# Meeting bL21 at a Glutamine in a Greasy Patch

Start with one glutamine. It sits on a strand of the target, and the side chains around it are mostly greasy: isoleucine, alanine, leucine. A binder that lands here has to satisfy a polar group and cover a nonpolar surface at the same time.

The target is the large ribosomal subunit protein bL21 from Amygdalobacter, a component of the bacterial ribosome. The binder is a nanobody of 120 residues. Here are both chains, numbered sequentially from the first residue shown rather than by an antibody scheme.

Target sequence: MYAIIATGGKQYRVAVGEDVFVEKLELEAGQSVELAVLAISDENGLHLQDQLQNSKVVASVVKQGKNKKIYVMRYTPKKRSKRKQGHRQPYTRLHIESITL

Starting binder sequence: QVKLQQSGGGLVQPGGSLRLSCAASESLFSFEIMGWYRQAPGNQRELVATIFRDGMIHYADSVKGRFTISRDNAKNTVYLQMNNLEPGDTAVYYCNLAKVPGLSTTEQYWGQGTQVTVSS

Folding the sequences together gives this model.
Amino acid sequence: MYAIIATGGKQYRVAVGEDVFVEKLELEAGQSVELAVLAISDENGLHLQDQLQNSKVVASVVKQGKNKKIYVMRYTPKKRSKRKQGHRQPYTRLHIESITL
Amino acid sequence: QVKLQQSGGGLVQPGGSLRLSCAASESLFSFEIMGWYRQAPGNQRELVATIFRDGMIHYADSVKGRFTISRDNAKNTVYLQMNNLEPGDTAVYYCNLAKVPGLSTTEQYWGQGTQVTVSS
């Protein structure tokens, strides 16, 4: 069972017990939050729109941070060094507590 | 207020093609998910095709390989190209677009429906 949620202009595929790193939310560690649900997939298939009327995805805030980055490894013909050019992006780490259809 | 204007339905013979259009009154970039549903008389409304803002696409099994969902961001329009139509495709087709204006809130907008009739 998984859900697709939307926050901060991005979409995330999540399952209960997973952590997800999202665009910063103004919440404190330990606080619970309901997330906007776009889809839920279960044994009966993909549920959308009016099938989500009573659905919930609840997460808890694990931490707030600024140094989460994603490195993209690329093969280049001119290898000199692994130069990392990171941007300090604010993020919120969420733990997915429940997905209810 | 978001308005959705549907067009493109009609009567077609089996094996024929139609393209449905759903024009939104604002940028498609403001919507997280866009899709098409259909409802035949006496049946529940069923999902046909969905496109997420990031480009992920889902089709119902009954239409895979025959229908194609697409969008034109310049015209704020979502399309459903329907090929190899069968009598079982006869239904009213509805477009549905959804926003996420807040943290946990979704807003859904429905078109008024377009009749598609496949008659032998």

That glutamine is the target's Q11. In the starting model, the binder's E32, in CDR1, hydrogen-bonds to it through both backbone and side chain, while F52, in CDR2, covers Q11 and its neighbors I4, L38 and A39. CDR3 runs along the target's E34 to A36, and a few binder residues gather around the target's Q49.

Structures and binding verdicts alike come out of a computer prediction; nobody has measured any of this. Each variant is compared with the baseline, meaning the best design so far.

## Around Q11 and G9

The first variant is M34V + D54G + P101V, one change in each CDR. With the starting design as the baseline, it is predicted to keep affinity for the target about where it was. Neither residue 34 nor 101 has a steady target contact, before or after. D54 only grazes Q11, while G54 makes a backbone hydrogen bond to it. Perhaps that bond offsets small losses elsewhere, such as V100's contact with A6. The baseline stays as it is.

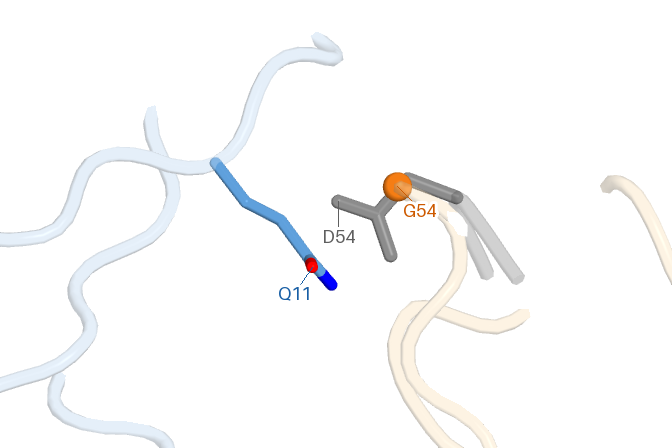
The D54G change beside the target's Q11, with the old side chain gray, the new one orange and the target blue. Here and below, any dashes link polar atoms that lie close in one sampled model; only those that persist from model to model count as bonds in the text.

Next, T50L + R53Y + S104W. In terms of predicted binding, this is a large step backward from the baseline. In the baseline, T50 touches L48, R53's side chain hydrogen-bonds to the backbone of G9, and S104 sits against E34. The variant's model is too uncertain to read new contacts from. Three larger or differently shaped side chains may simply not fit together, but we can't say which one matters. None is kept.

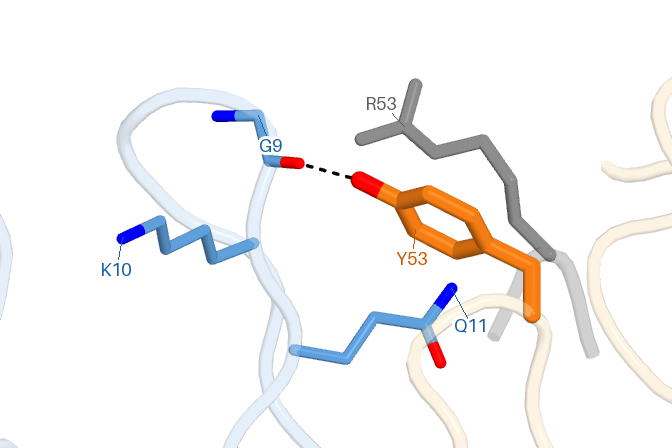
The R53Y change near the target's G9, K10 and Q11.

Now R53->P in CDR2, alone. Computationally, the binder carrying it binds far less favorably than the baseline. Again the pose can't be trusted, so all we know is what R53 was doing: reaching G9's backbone with its side chain. Proline has no side-chain group for that bond, and its ring stiffens the loop, which is a likely reason for the drop. R53 stays.

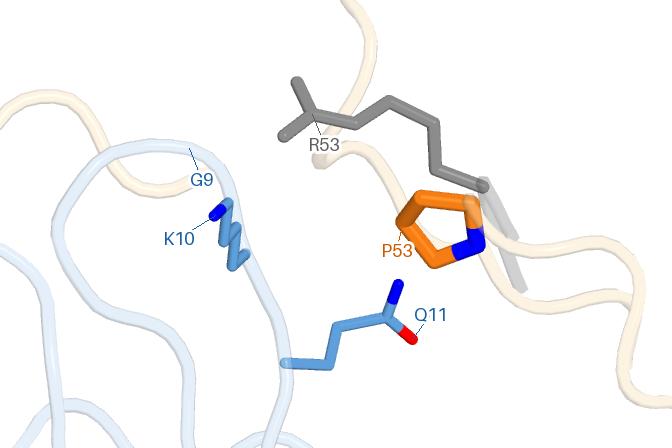
The R53P change near the target's G9, K10 and Q11.

## From G9 to the E34–V37 stretch

The next variant joins CDR2 and CDR3: R53K + S104A + T106K. I'd call it a predicted winner for binding the target, and all three changes carry forward. K53 only brushes G9 and Q11, a lighter touch than R53 had. A104 still sits against E34. K106 is the visible difference: T106 rested on A36, whereas the lysine side chain hydrogen-bonds to V37's backbone. That longer, charged reach may help, though the three changes are never separated.

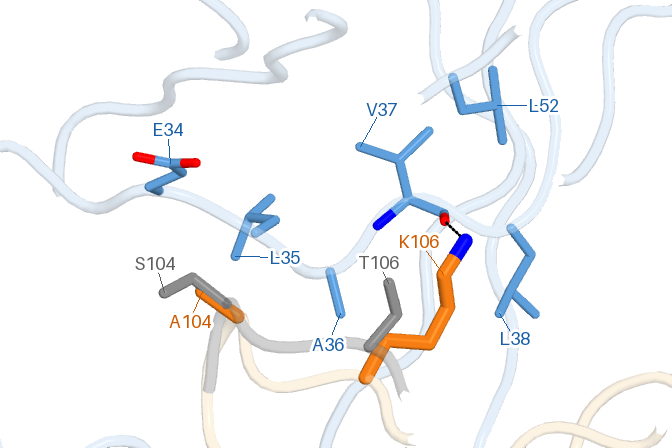
The S104A and T106K changes near the target's E34, L35, A36 and V37.

From that baseline, K53R + H58Y + A104S. On this prediction, the trio would make binding weaker, so K53, H58 and A104 remain. What's instructive is that the contacts look fine. R53 regains its hydrogen bond to G9's backbone, Y58 still covers L46 as H58 did, and S104 still meets E34. The contacts don't explain the loss, and a restored hydrogen bond evidently doesn't guarantee a better prediction.

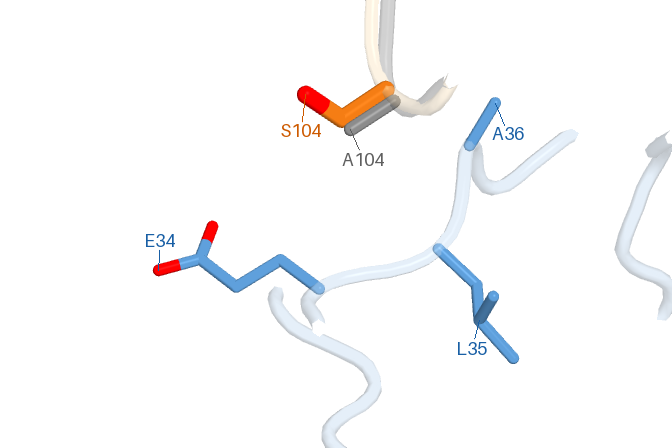
The A104S change near the target's E34, L35 and A36.

## The L48 contact

One change now, in CDR2: T50->V. Compared with the baseline, it produces tighter predicted binding, and V50 carries forward. Both residues sit against the target's L48, so the contact list itself doesn't change. The side chain's character does: valine is about threonine's size but swaps a hydroxyl for a methyl. A nonpolar partner probably suits a leucine better. Because the change is alone, the predicted gain belongs to it.

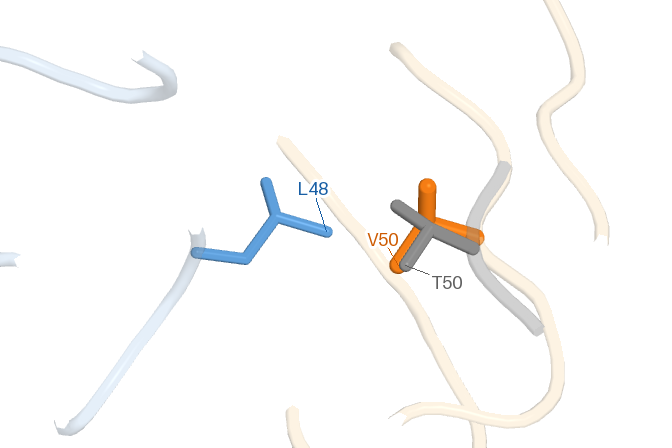
The T50V change beside the target's L48.

## The patch under F52

The next variant is F52P + V100I + K106I, one CDR2 change and two in CDR3. With V50 now in the baseline, this trio is predicted to lower affinity for the target by a wide margin. F52 had been covering I4, Q11, L38 and A39; V100 touched A6 and A36; K106 held V37's backbone. No reliable arrangement replaces them. Losing the aromatic ring and the lysine's charged end could each hurt, and the trio can't separate them. The baseline is unchanged.

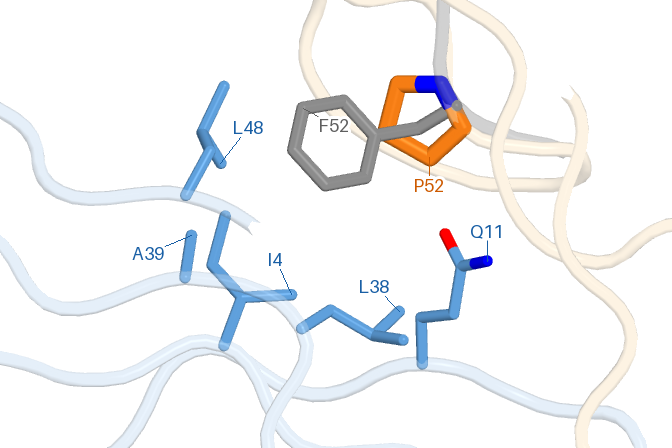
The F52P change near the target's I4, Q11, L38, A39 and L48.

Then E32D + F52W + D54S, across CDR1 and CDR2. In terms of predicted binding, it's another large step backward. E32 is the residue with two hydrogen bonds to Q11, and it also touches A6 and L38. Aspartate keeps the charge but is shorter, while tryptophan is bulkier than phenylalanine, so both altered sizes are suspects. The model gives no dependable new contacts to choose between them. All three original residues stay.

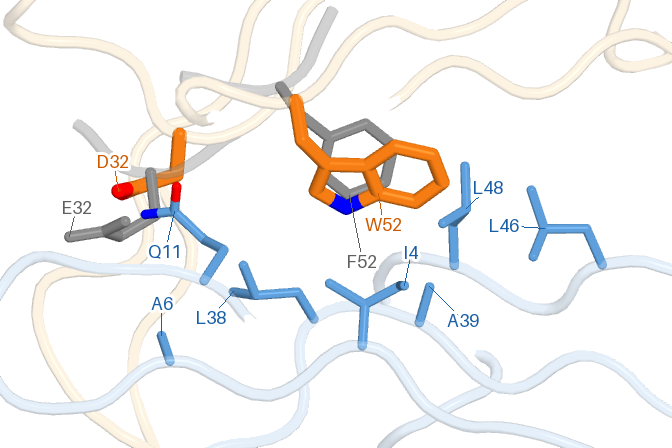
The F52W and E32D changes near the target's I4, A6, Q11, L38 and A39.

F52P comes back in different company: F52P + L103M + T105M, the last two in CDR3. Computationally, this binder compares very unfavorably with the baseline. L103 had been sitting against L25 and V33, and T105 only grazed A36. The new positions can't be read with confidence. Loss of the F52 ring is a plausible contributor, since proline offers far less nonpolar surface, but the methionines changed too. Nothing carries forward.

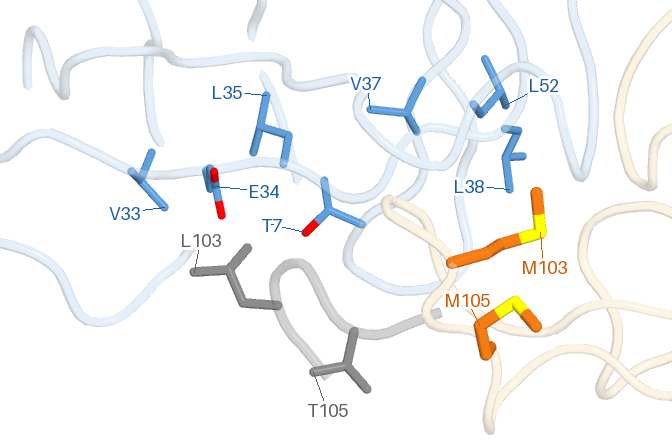
The L103M and T105M changes laid onto the earlier design's pose, near the target's V33, E34, L35 and V37.

Now the same CDR2 position by itself: F52->M. I'd call it a clear predicted loser for binding the target, and F52 stays. This time there is a pose to read. F52 covered I4, Q11, L38 and A39; M52 keeps only I4. Methionine is nonpolar too, so greasiness alone seems not to be enough. The broad, flat aromatic ring probably matters.

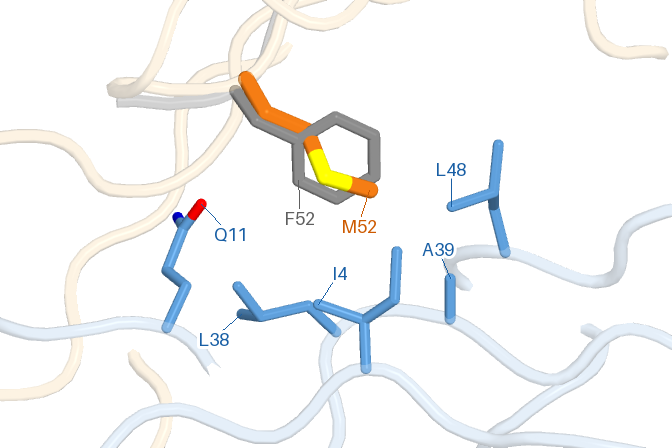
The F52M change near the target's I4, Q11, L38, A39 and L48.

## CDR3 along L38 and A36

Over to CDR3, with A98->L alone. On this prediction, the change would make binding stronger, and L98 joins the baseline. A98 had no steady contact with the target. L98 reaches L38, though only lightly, and the model also shows a backbone-to-backbone hydrogen bond between L103 and the target's A36. More nonpolar surface near a leucine is a reasonable explanation, but the contact is slim.

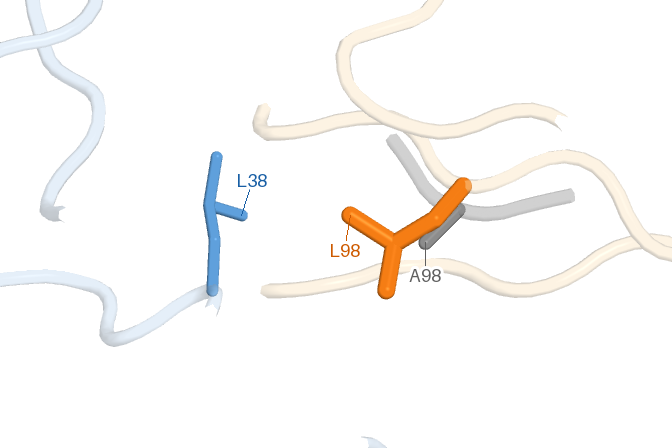
The A98L change beside the target's L38.

Next, I33F + L103K + Q108N. Compared with the baseline, this combination produces much looser predicted binding. F33 still covers L38 and adds Q49, and N108 keeps the hydrogen bond to Q49 that Q108 made. Even a salt bridge appears, between the binder's R45 and the target's D50. But L103, which sat against L25 and V33 and paired with A36, becomes a lysine that only skims A6, V33 and A36. A charge facing nonpolar side chains is a likely cost, though not an isolated one. The baseline holds.

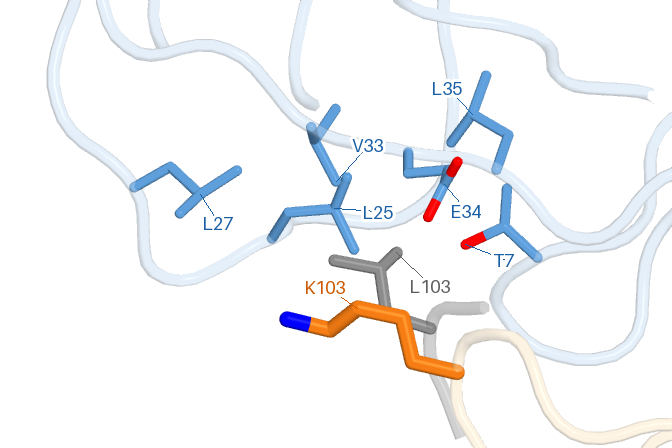
The L103K change near the target's L25, L27, V33, E34 and L35.

Then F52S + L103F + K106R. With L98 in the baseline, this trio is predicted to lower affinity for the target severely. It disturbs F52 on I4 and A39, L103 on L25 and V33, and K106 on V37's backbone, and the resulting pose is unreliable. Serine is small and polar, a poor stand-in for phenylalanine on a greasy patch, but the other two may share the blame. None is adopted.

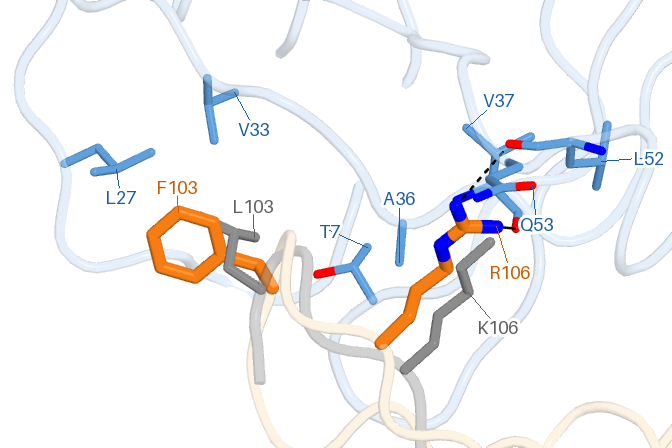
The L103F and K106R changes near the target's V33, A36 and V37.

P101->T comes alone, also in CDR3. In terms of predicted binding, it's neither a gain nor a loss relative to the baseline, and P101 stays. Neither residue has a steady target contact, which fits the flat result. Elsewhere, A104 picks up L35, while K53's bond to G9 and V100's contact with A6 drop out.

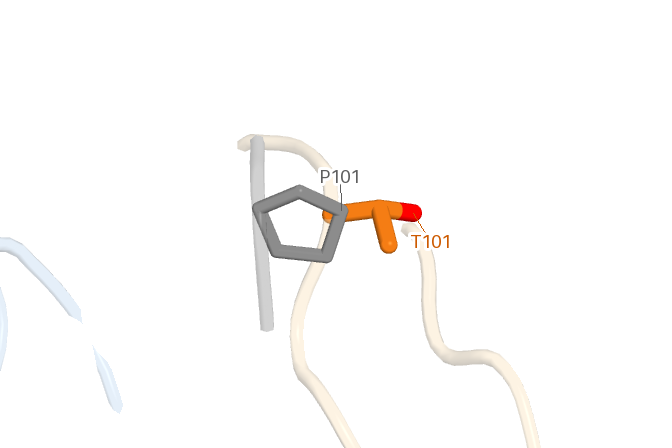
The P101T change on the binder, with no target residue close enough to be drawn.

## Around Q49 and D50

Now M34V + K99R + Q108N. Computationally, this binder compares favorably with the baseline, and all three changes carry forward. Residues 34 and 99 have no steady target contact before or after. N108 keeps the hydrogen bond to Q49, plausibly because asparagine carries the same amide group as glutamine on a shorter chain. R45 again bridges to D50, and F52 adds L46, while M56 loses I4 and A104 loses E34. The salt bridge is tempting as the explanation, but it also appeared alongside L103K in a much weaker prediction.

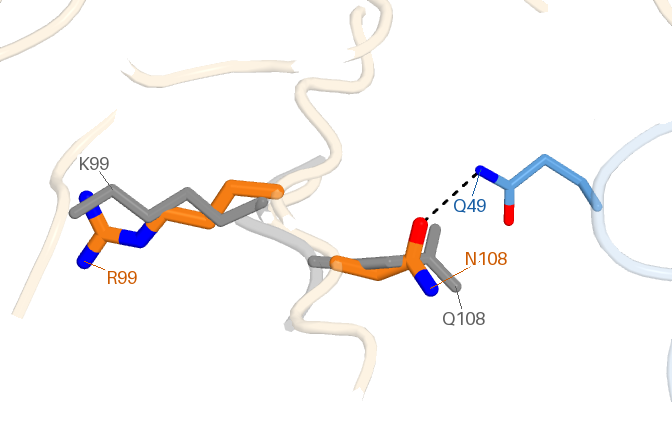
The Q108N and K99R changes, with the target's Q49.

N96->G is next, alone in CDR3. I'd call it a predicted loser for binding the target, so N96 stays. N96's side chain hydrogen-bonds to Q49; glycine has no side chain to do it. Y37 picks up a hydrogen bond to Q49 in the variant, but that apparently doesn't make up the difference.

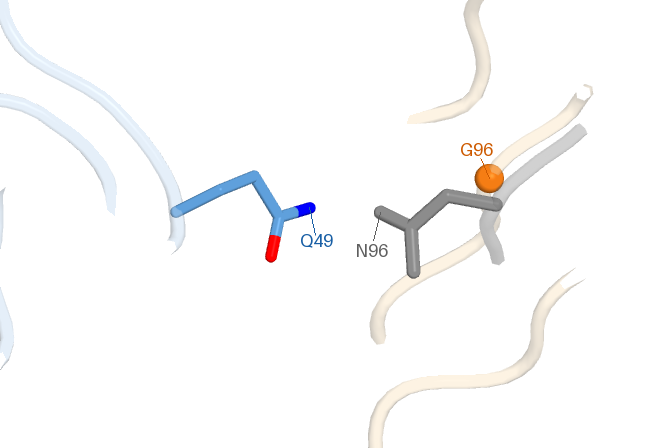
The N96G change beside the target's Q49.

Finally, F52Y + K106Q + N108S. On this prediction, the trio would make binding much weaker. F52 covers I4, Q11, A39 and L46; K106 holds V37's backbone; N108 holds Q49. The replacements have no trustworthy pose. Tyrosine keeps the ring but adds a hydroxyl, which may sit badly against nonpolar neighbors, though the blame can't be assigned. The baseline stands.

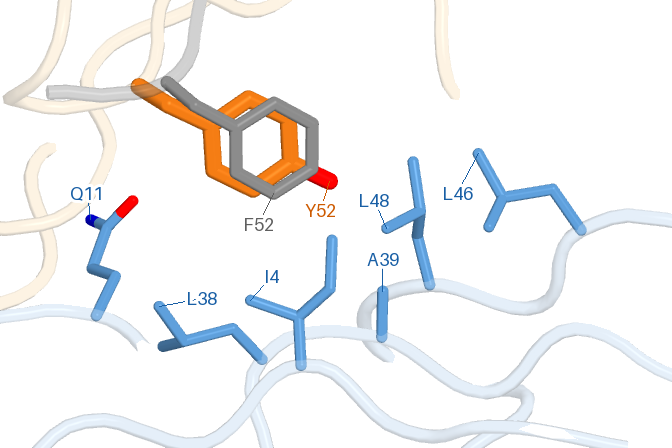
The F52Y change near the target's I4, Q11, L38, A39 and L46.

## What this surface asks for

The best design overall is therefore the one that took in M34V + K99R + Q108N on top of the earlier gains. Its predicted binding is far better than the starting design's, with a confidently modelled interface.

Final binder sequence: QVKLQQSGGGLVQPGGSLRLSCAASESLFSFEIVGWYRQAPGNQRELVAVIFKDGMIHYADSVKGRFTISRDNAKNTVYLQMNNLEPGDTAVYYCNLLRVPGLATKENYWGQGTQVTVSS

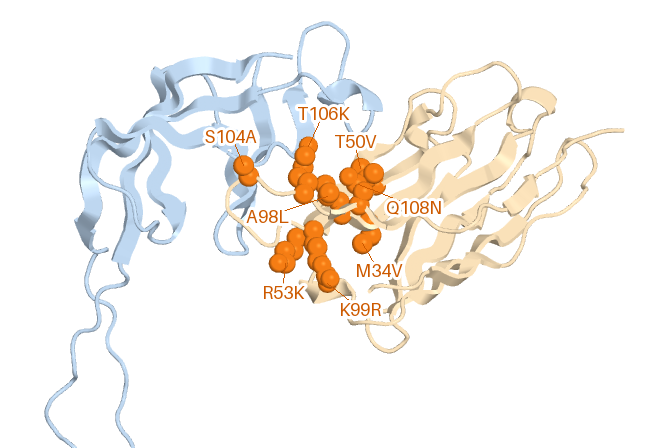
The whole final complex, target pale blue and binder pale orange, with side chains that differ from the start as orange spheres.

So what do the predictions favor? First, a phenylalanine at 52, over I4, Q11, A39 and L46. Proline, tryptophan, methionine, serine and tyrosine all came with large predicted losses, although only methionine was tested alone. Beside it, E32 serves Q11; its one replacement, aspartate, came in a group, so keeping the glutamate is a cautious choice.

Against L48, a compact nonpolar side chain at 50 is favored, and valine earned that by itself. Leucine at 98 also helped alone. Leucine at 103 suits L25 and V33, while lysine, methionine and phenylalanine there all appeared in poor combinations.

Polar groups belong where the target offers partners. N96 toward Q49 has isolated support, and asparagine at 108 keeps a second bond there. Lysine at 106 reaches V37's backbone, and lysine at 53 can reach G9's, but both arrived in a group. Avoid proline at 53, and don't count on one new hydrogen bond or salt bridge to rescue a design that gives up its nonpolar cover.